Nanobody mutations against an acyl carrier protein

The target was an acyl carrier protein from Sandarakinorhabdus.

Target sequence: MTLIDQIRDVFLTELGIPEEEFAPTLAYGAIPEWDSASHMVIVTALEERFGIMFESDELVELSTVARIEEALKAKGVEDGGAA

Starting nanobody: QVQLVESGGGLVQPGGSLRLSCAASGSISGINFLGWYRQAPGKQRELVAHIYSDGRTGYADSVKGRFTISRDNAKNTVYLQMNSLKPEDTAVYYCNEINLGLDSDGNLRLVSDDSWGQGTQVTVSS

This is the structural model for those sequences.
Amino acid sequence: MTLIDQIRDVFLTELGIPEEEFAPTLAYGAIPEWDSASHMVIVTALEERFGIMFESDELVELSTVARIEEALKAKGVEDGGAA
Amino acid sequence: QVQLVESGGGLVQPGGSLRLSCAASGSISGINFLGWYRQAPGKQRELVAHIYSDGRTGYADSVKGRFTISRDNAKNTVYLQMNSLKPEDTAVYYCNEINLGLDSDGNLRLVSDDSWGQGTQVTVSS
């Protein structure tokens, strides 16, 4: 699975949204399902899936799916990584 | 409903150490996301360390390797061990839950609420 496919799995699972609502441009607060509580749930699910830990100053950078993918790549997560 | 009271700040020379404590009025075992924040005069409050209920931790780049956050759920206390202190660490330090939201420009930031304590002053000065 590609990195974006794995991120999609986390979002669909944790937010309970239809696949059509997921896109790299999807942003925090653009849909009601992605709010302050679910943000931390998404963060922890990503950390568990990829075996990484976001640093304290990174938490505010994770505002869109595209930014999340970028942050994961910066931490060394590759396509076909932990799954 | 859980109130958090910070203590352990003081005046210290560069290179020194301090240990901050954050005592809760009730159980913290059900609070998954706790952090230490700091605010220097004229600056926004920033999250410098965070800890999950399962013990995992994260840090701001500016403090990583020098600060250690820990929690003792049995004592309802969160700690921040600060080593190799620098003048730029001078700030009021606060303990609180992690709560993120959007500002008016659409950026994620720490949101204000009324649950902030008085904090504890840390001053690093030669």
């Amino acid at each position: 699975m590609t990195l974006i496919d794995q991120i999609r799995d986390v979002f669909l699972t944790e937010l309970g949204i239809p696949e059509e609502e997921f896109a790299p441009t999807l942003a925090y607060g653009a849909i009601p399902e992605w709010d302050s509580a679910s943000h931390m749930v998404i963060v922890t699910a990503l950390e568990e899936r990829f075996g990484i830990m976001f640093e304290s100053d990174e938490l505010v950078e994770l505002s869109t799916v595209a930014r999340i993918e970028e942050a994961l790549k910066a931490k060394g997560v590759e396509d076909g990584g932990a799954a | 409903q859980v109130q958090l009271v910070e203590s352990g700040g003081g005046l210290v020379q560069p290179g020194g150490s301090l240990r901050l404590s954050c005592a809760a009025s009730g159980s913290i075992s059900g609070i998954n996301f706790l952090g230490w924040y700091r605010q220097a005069p004229g600056k926004q409050r920033e999250l410098v360390a965070h800890i999950y209920s399962d013990g995992r931790t994260g840090y701001a780049d500016s403090v990583k390797g020098r600060f250690t956050i820990s929690r003792d759920n049995a004592k309802n206390t969160v700690y921040l061990q600060m080593n190799s202190l620098k003048p730029e660490d001078t700030a009021v330090y606060y303990c609180n839950e992690i709560n993120l939201g959007l500002d008016s420009d659409g950026n994620l930031r720490l949101v204000s609420d009324d649950s902030w304590g008085q904090g504890t002053q840390v001053t690093v000065s030669s």

Every structure and every effect on binding described here was computed, not measured in an experiment.

The first variant, Y52→N in the nanobody's CDR2, was predicted to be damaging relative to the starting design. The tyrosine had rested against target T44, E47 and M53 and formed a hydrogen bond to E47, whereas asparagine only grazed T44. The nanobody shifted, losing the hydrogen bond from its H50 to target S56 and the salt bridge from its R56 to target E47. Asparagine was probably too short to replace the ring.

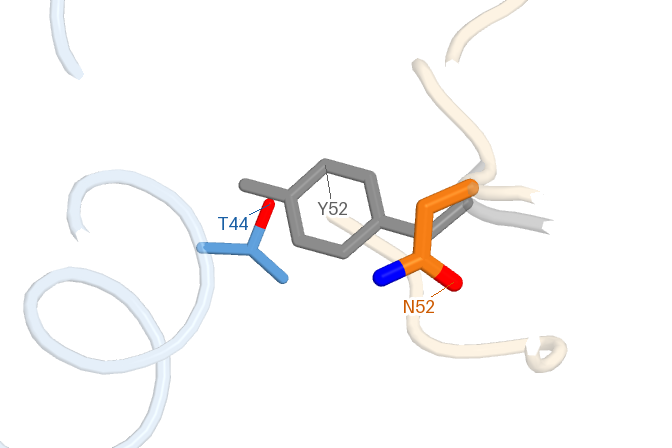
Y52→N near target T44, with the old binder overlaid on the new pose, the old side chain in gray, the new one in orange and the target residue in blue. Here and below, any dashes link polar atoms that lie close in one sampled model; the text goes by what most predictions agree on, which may be fewer bonds.

With F33→L in CDR1, predicted affinity decreased. The phenylalanine had lain against M40 and T44, one turn apart on a target helix. Leucine is also hydrophobic but lacks the broad, flat face that may suit this surface. The variant could not be placed reliably, so its contacts remained unknown.

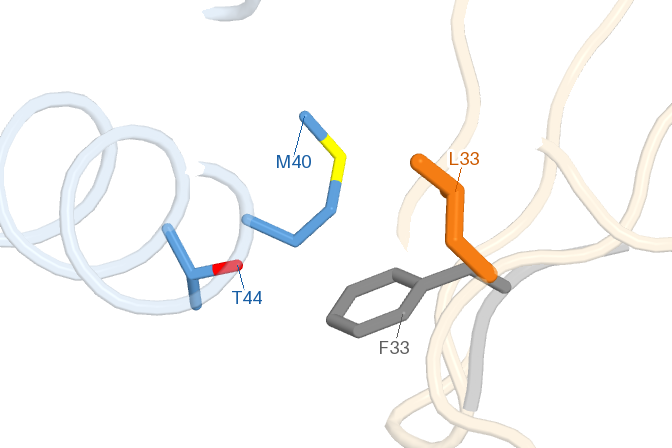
F33→L beside target M40 and T44.

H50→E in CDR2 was predicted to be tolerated, with no clear change, and was not kept. Histidine had touched target E55, S56 and L59 and made both side-chain and backbone hydrogen bonds to S56. Glutamate retained only a side-chain bond to that serine, suggesting that this bond mattered more than the ring's packing.

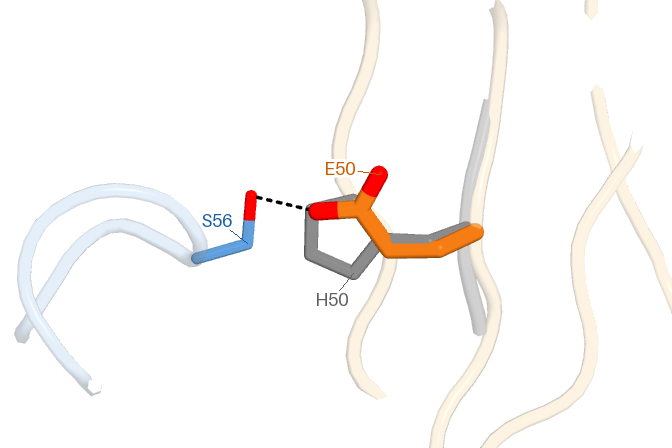
H50→E with target S56, the old binder superimposed on the new pose.

In CDR3, L108→Y was predicted to destabilize the complex. Leucine had nestled against target Y28, V60 and S63, but tyrosine made only glancing contact with S63. The larger, more rigid ring apparently fitted this patch poorly. Binder D61 also came close to target D57, an approach of like charges that may have added to the cost.

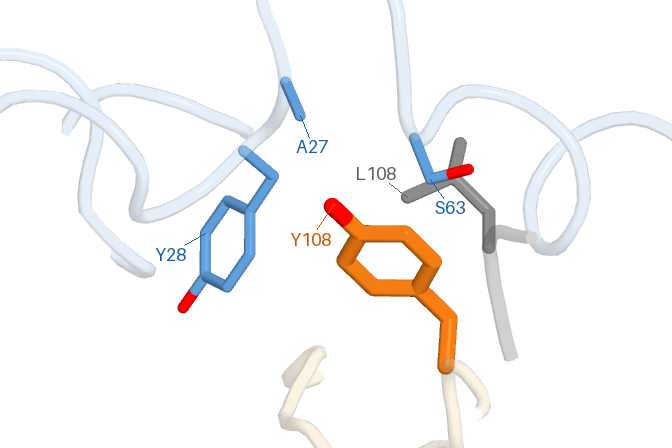
L108→Y with target A27, Y28 and S63, the old binder overlaid on the new pose.

Next door, R109→I lowered predicted affinity. Both side chains merely brushed target V60, yet the nanobody moved. Binder H50, Y52 and I98 found new contacts with target T44, V41 and L59, respectively. In exchange, binder H50 and L100 lost their hydrogen bonds to target S56 and Y28, and binder R56 lost its salt bridge to target E47. The new packing seemingly did not repay those polar losses.

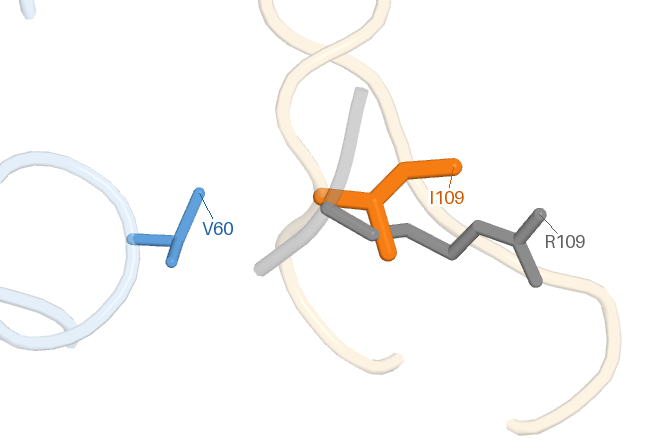
R109→I near target V60.

L108→R was predicted to be severely damaging. Where leucine had covered target Y28, V60 and S63, the arginine variant had no dependable binding geometry. Together with the tyrosine result, this suggested that the largely nonpolar patch suits a compact hydrophobic side chain better than a bulkier or charged one.

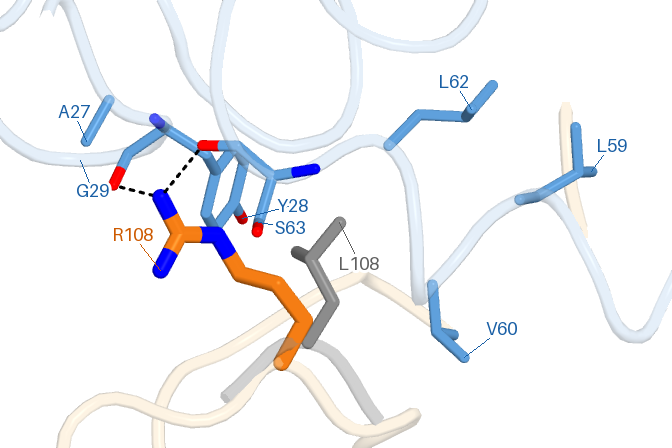
L108→R among target residues including Y28, L59, V60 and S63.

Predicted affinity fell with G101→A in CDR3. Glycine had only skimmed target Y28, and the alanine variant's placement was uncertain, so contacts did not explain the result. The loop may need glycine's backbone freedom, or may have no room for a methyl group.

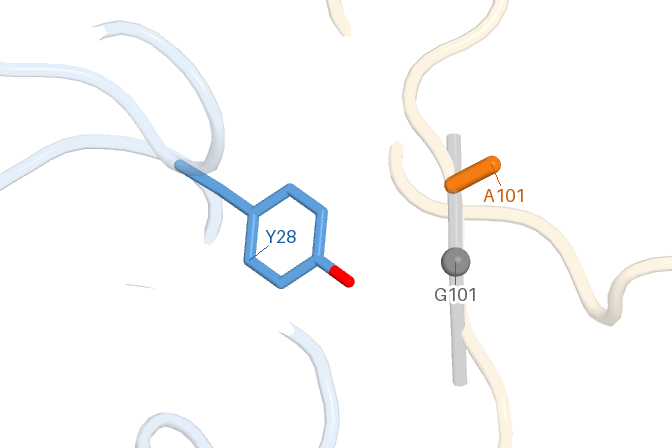
G101→A next to target Y28.

Back in CDR2, Y52→R was predicted to destabilize the complex. Arginine could in principle pair with target E47, but no trustworthy arrangement emerged to support that idea. As with asparagine, the likely cost was losing a ring that could cover target T44 and M53 while presenting a hydroxyl to E47.

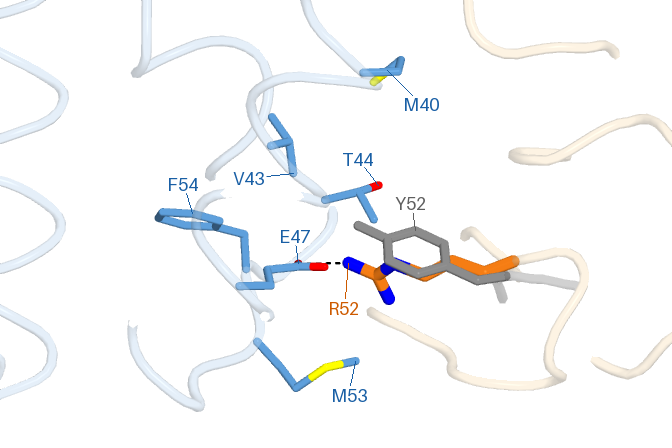
Y52→R with target residues including T44, E47 and M53.

The CDR3 mutation L102→Q was predicted to be damaging. Leucine had leaned on the aromatic target residue Y28, a surface for which a polar amide is plausibly a poorer partner. The modelled complex was too uncertain to show where glutamine went.

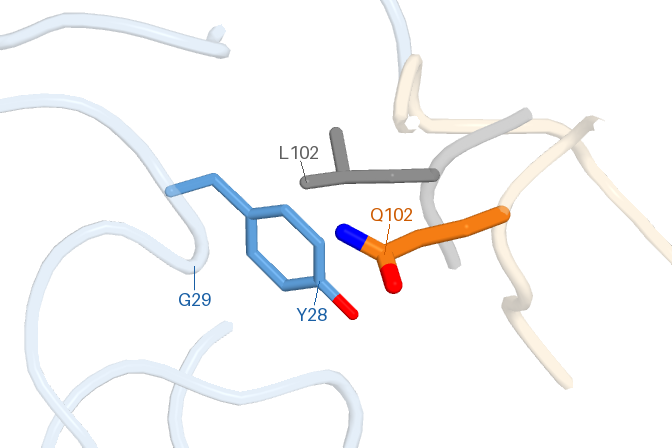
L102→Q beside target Y28 and G29.

With T57→A in CDR2, predicted affinity increased, and this variant replaced the starting design as the running best. Threonine and alanine each made only marginal contact with target M53, so the contacts offered no explanation. A smaller side chain may have helped the surrounding stretch of CDR2 settle against the target. Subsequent variants were built with A57 in place.

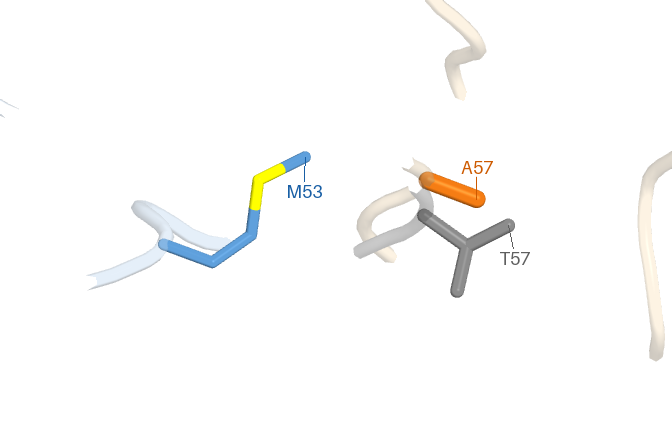
T57→A near target M53.

On this background, Y52→T was predicted to be damaging. Threonine still met target T44 but gave up the tyrosine's contacts with E47 and M53, including the hydrogen bond. The nanobody repositioned, bringing its N32 and L100 against target A37 and S36. Meanwhile binder F33 left target T44, and binder H50 left target M53 and E55. Shortening this one side chain appeared to unsettle its neighbours as well.

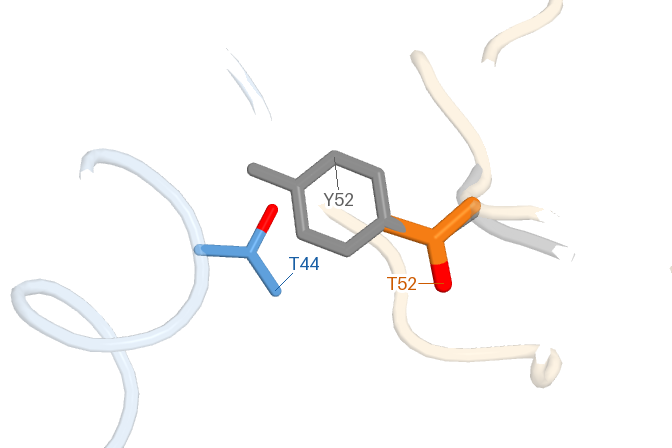
Y52→T with target T44, the old binder superimposed on the new pose.

Y52→S sharply decreased predicted affinity. Serine kept none of the tyrosine's interactions and found no lasting partner of its own. The binding geometry changed, again separating binder F33 from target T44 and binder H50 from target M53 and E55. A hydroxyl alone seemed to be no substitute for the reach and surface of tyrosine.

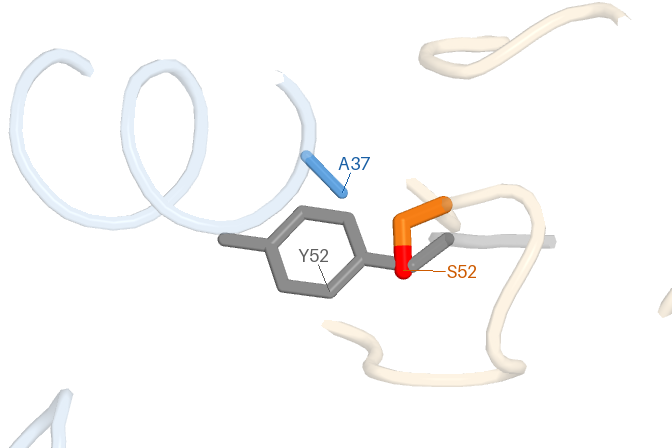
Y52→S with target A37, the old binder overlaid on the new pose.

Further along CDR2, Y59→N was predicted to destabilize the complex. The tyrosine's main chain had formed hydrogen bonds with target E55 and S56, and asparagine preserved only the backbone-to-backbone bond with S56. Packing also disappeared between binder F33 and target T44, and between binder K64 and target E55. The ring may therefore have worked indirectly, by holding its own backbone in position.

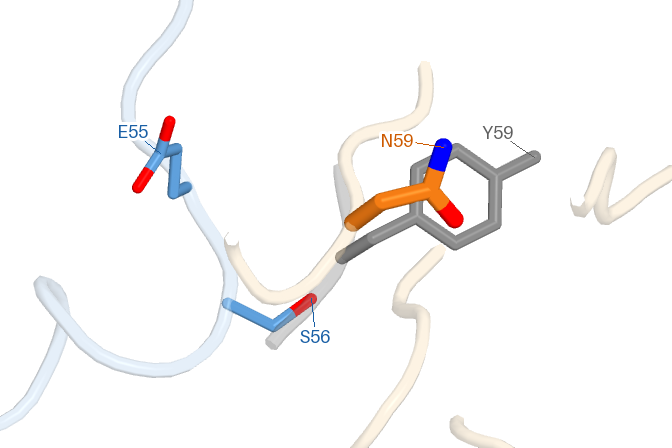
Y59→N alongside target E55 and S56.

G30→S in CDR1 left predicted affinity essentially unchanged. Neither glycine nor serine engaged the target consistently, which fits a position outside the binding surface. The mutation was not carried forward.

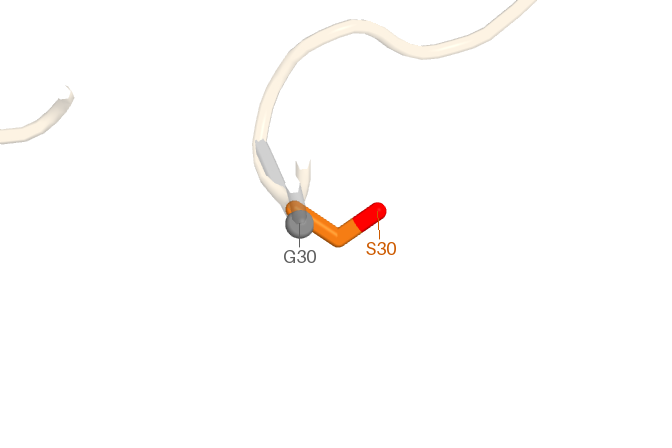
G30→S, with no target residue near enough to be drawn.

F33→L, now in the presence of A57, was predicted to be damaging. Leucine held on to target M40 but no longer reached T44, as phenylalanine had. Binder Y52 also lost contact with target T44, and binder I98 with target M40. The phenylalanine ring probably supported a cluster of side chains along this helix.

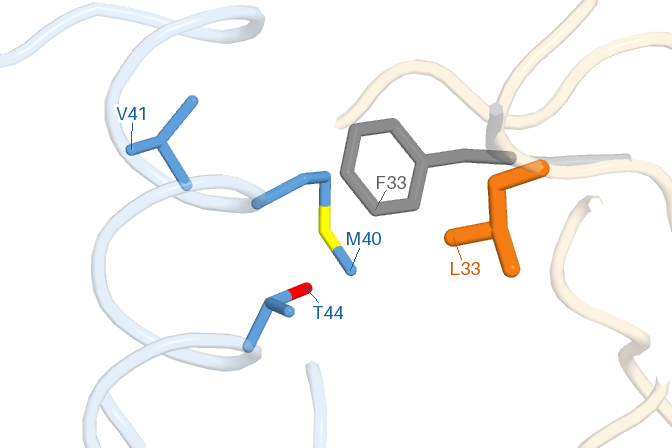
F33→L with target M40, V41 and T44.

L110→M in CDR3 was predicted to be advantageous, and it joined A57 in the running best. Leucine had scarcely reached target V60, whereas methionine settled against both L59 and V60. Binder L100 also gained contacts with target M40 and V60. The longer, unbranched side chain probably extended onto hydrophobic surface that leucine could not cover, letting the loop fit more closely.

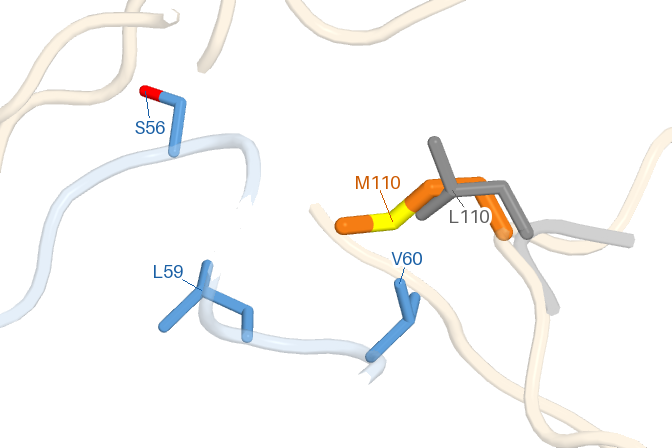
L110→M with target S56, L59 and V60.

Against that design, G58→I in CDR2 was predicted to destabilize the complex greatly. Glycine had made a backbone hydrogen bond to target S56. Isoleucine instead lay against target T44, E47, E48 and M53 in a displaced complex. Binder L47 came away from target S56, and binder H50 lost both its contact with target E55 and its backbone bond to S56. The original arrangement likely had no space for a branched side chain here.

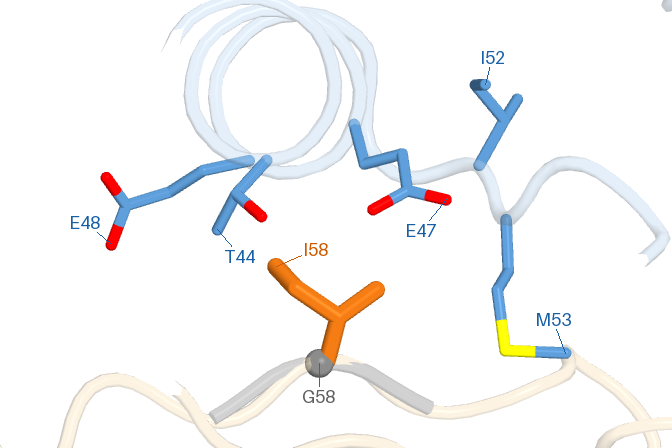
G58→I with target T44, E47, E48, I52 and M53, the old binder overlaid on the new pose.

When F33→L was combined with A57 and M110, predicted affinity decreased steeply. Leucine again kept target M40 and lost T44. Binder H50 gained a hydrogen bond to the backbone of target F54, but binder L100 lost its backbone bond to target S36 and its contact with target V60. The larger penalty may mean that the closer fit of CDR3 depended on the phenylalanine.

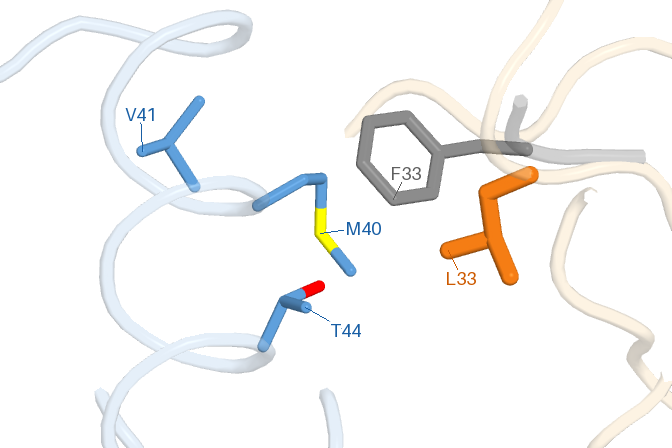
F33→L shown against target M40, V41 and T44.

A57→L in CDR2 was predicted to be highly damaging. Alanine had lightly touched target M53, while leucine just grazed target S56 as the nanobody moved. Binder Y52 picked up target M40, and binder R56 met target S56 and the backbone of F54. However, binder F33, L47 and H50 parted from target T44, S56 and M53, respectively. With alanine outperforming both threonine and leucine, small size seemed to be what counted here.

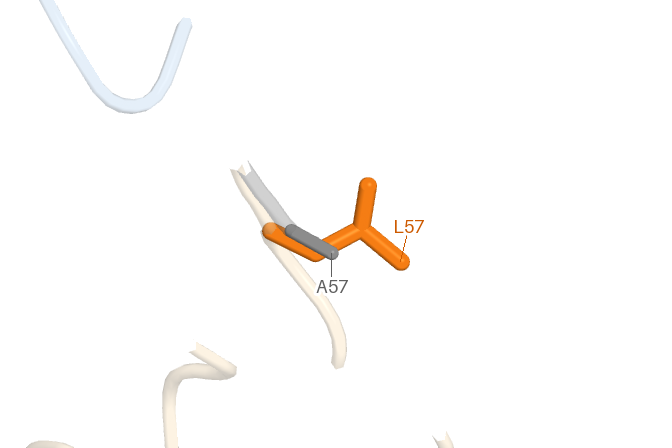
A57→L with the old binder overlaid on the new pose and no target residue close enough to be drawn.

The best design overall carried T57→A and L110→M. Its predicted affinity was far higher than that of the starting nanobody, and its interface was modelled with confidence.

Final sequence: QVQLVESGGGLVQPGGSLRLSCAASGSISGINFLGWYRQAPGKQRELVAHIYSDGRAGYADSVKGRFTISRDNAKNTVYLQMNSLKPEDTAVYYCNEINLGLDSDGNLRMVSDDSWGQGTQVTVSS

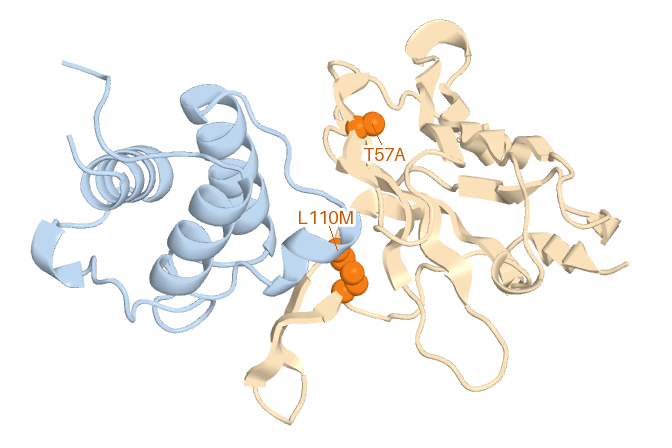
The whole final complex, with the target in pale blue, the binder in pale orange and the side chains that differ from the start as orange spheres.

The predictions favor a binder that lays aromatic side chains across target M40, T44, E47 and M53. Binder F33 spanned the first two, and Y52 combined packing with a hydrogen bond to target E47. Every replacement tried at either position was predicted to be damaging. Beside them, the positive charge of binder R56 complemented target E47 and E48.

Around target E55, S56 and D57, the models favor a close backbone approach by binder G58, Y59 and D61, flanked by a salt bridge from binder K64 to target E55. That fit fared best with alanine at binder position 57, glycine at 58 and tyrosine at 59. Position 50 accepted either histidine or glutamate, both of which bonded to target S56.

For target Y28, L59 and V60, the predictions favor nonpolar CDR3 side chains: leucines at 100, 102 and 108, and a flexible methionine at 110. They argue against bulk at binder positions 57 and 58, against larger or more polar replacements at 102 and 108, and against assuming that residues with little direct contact, such as binder G101 and R109, are free to change.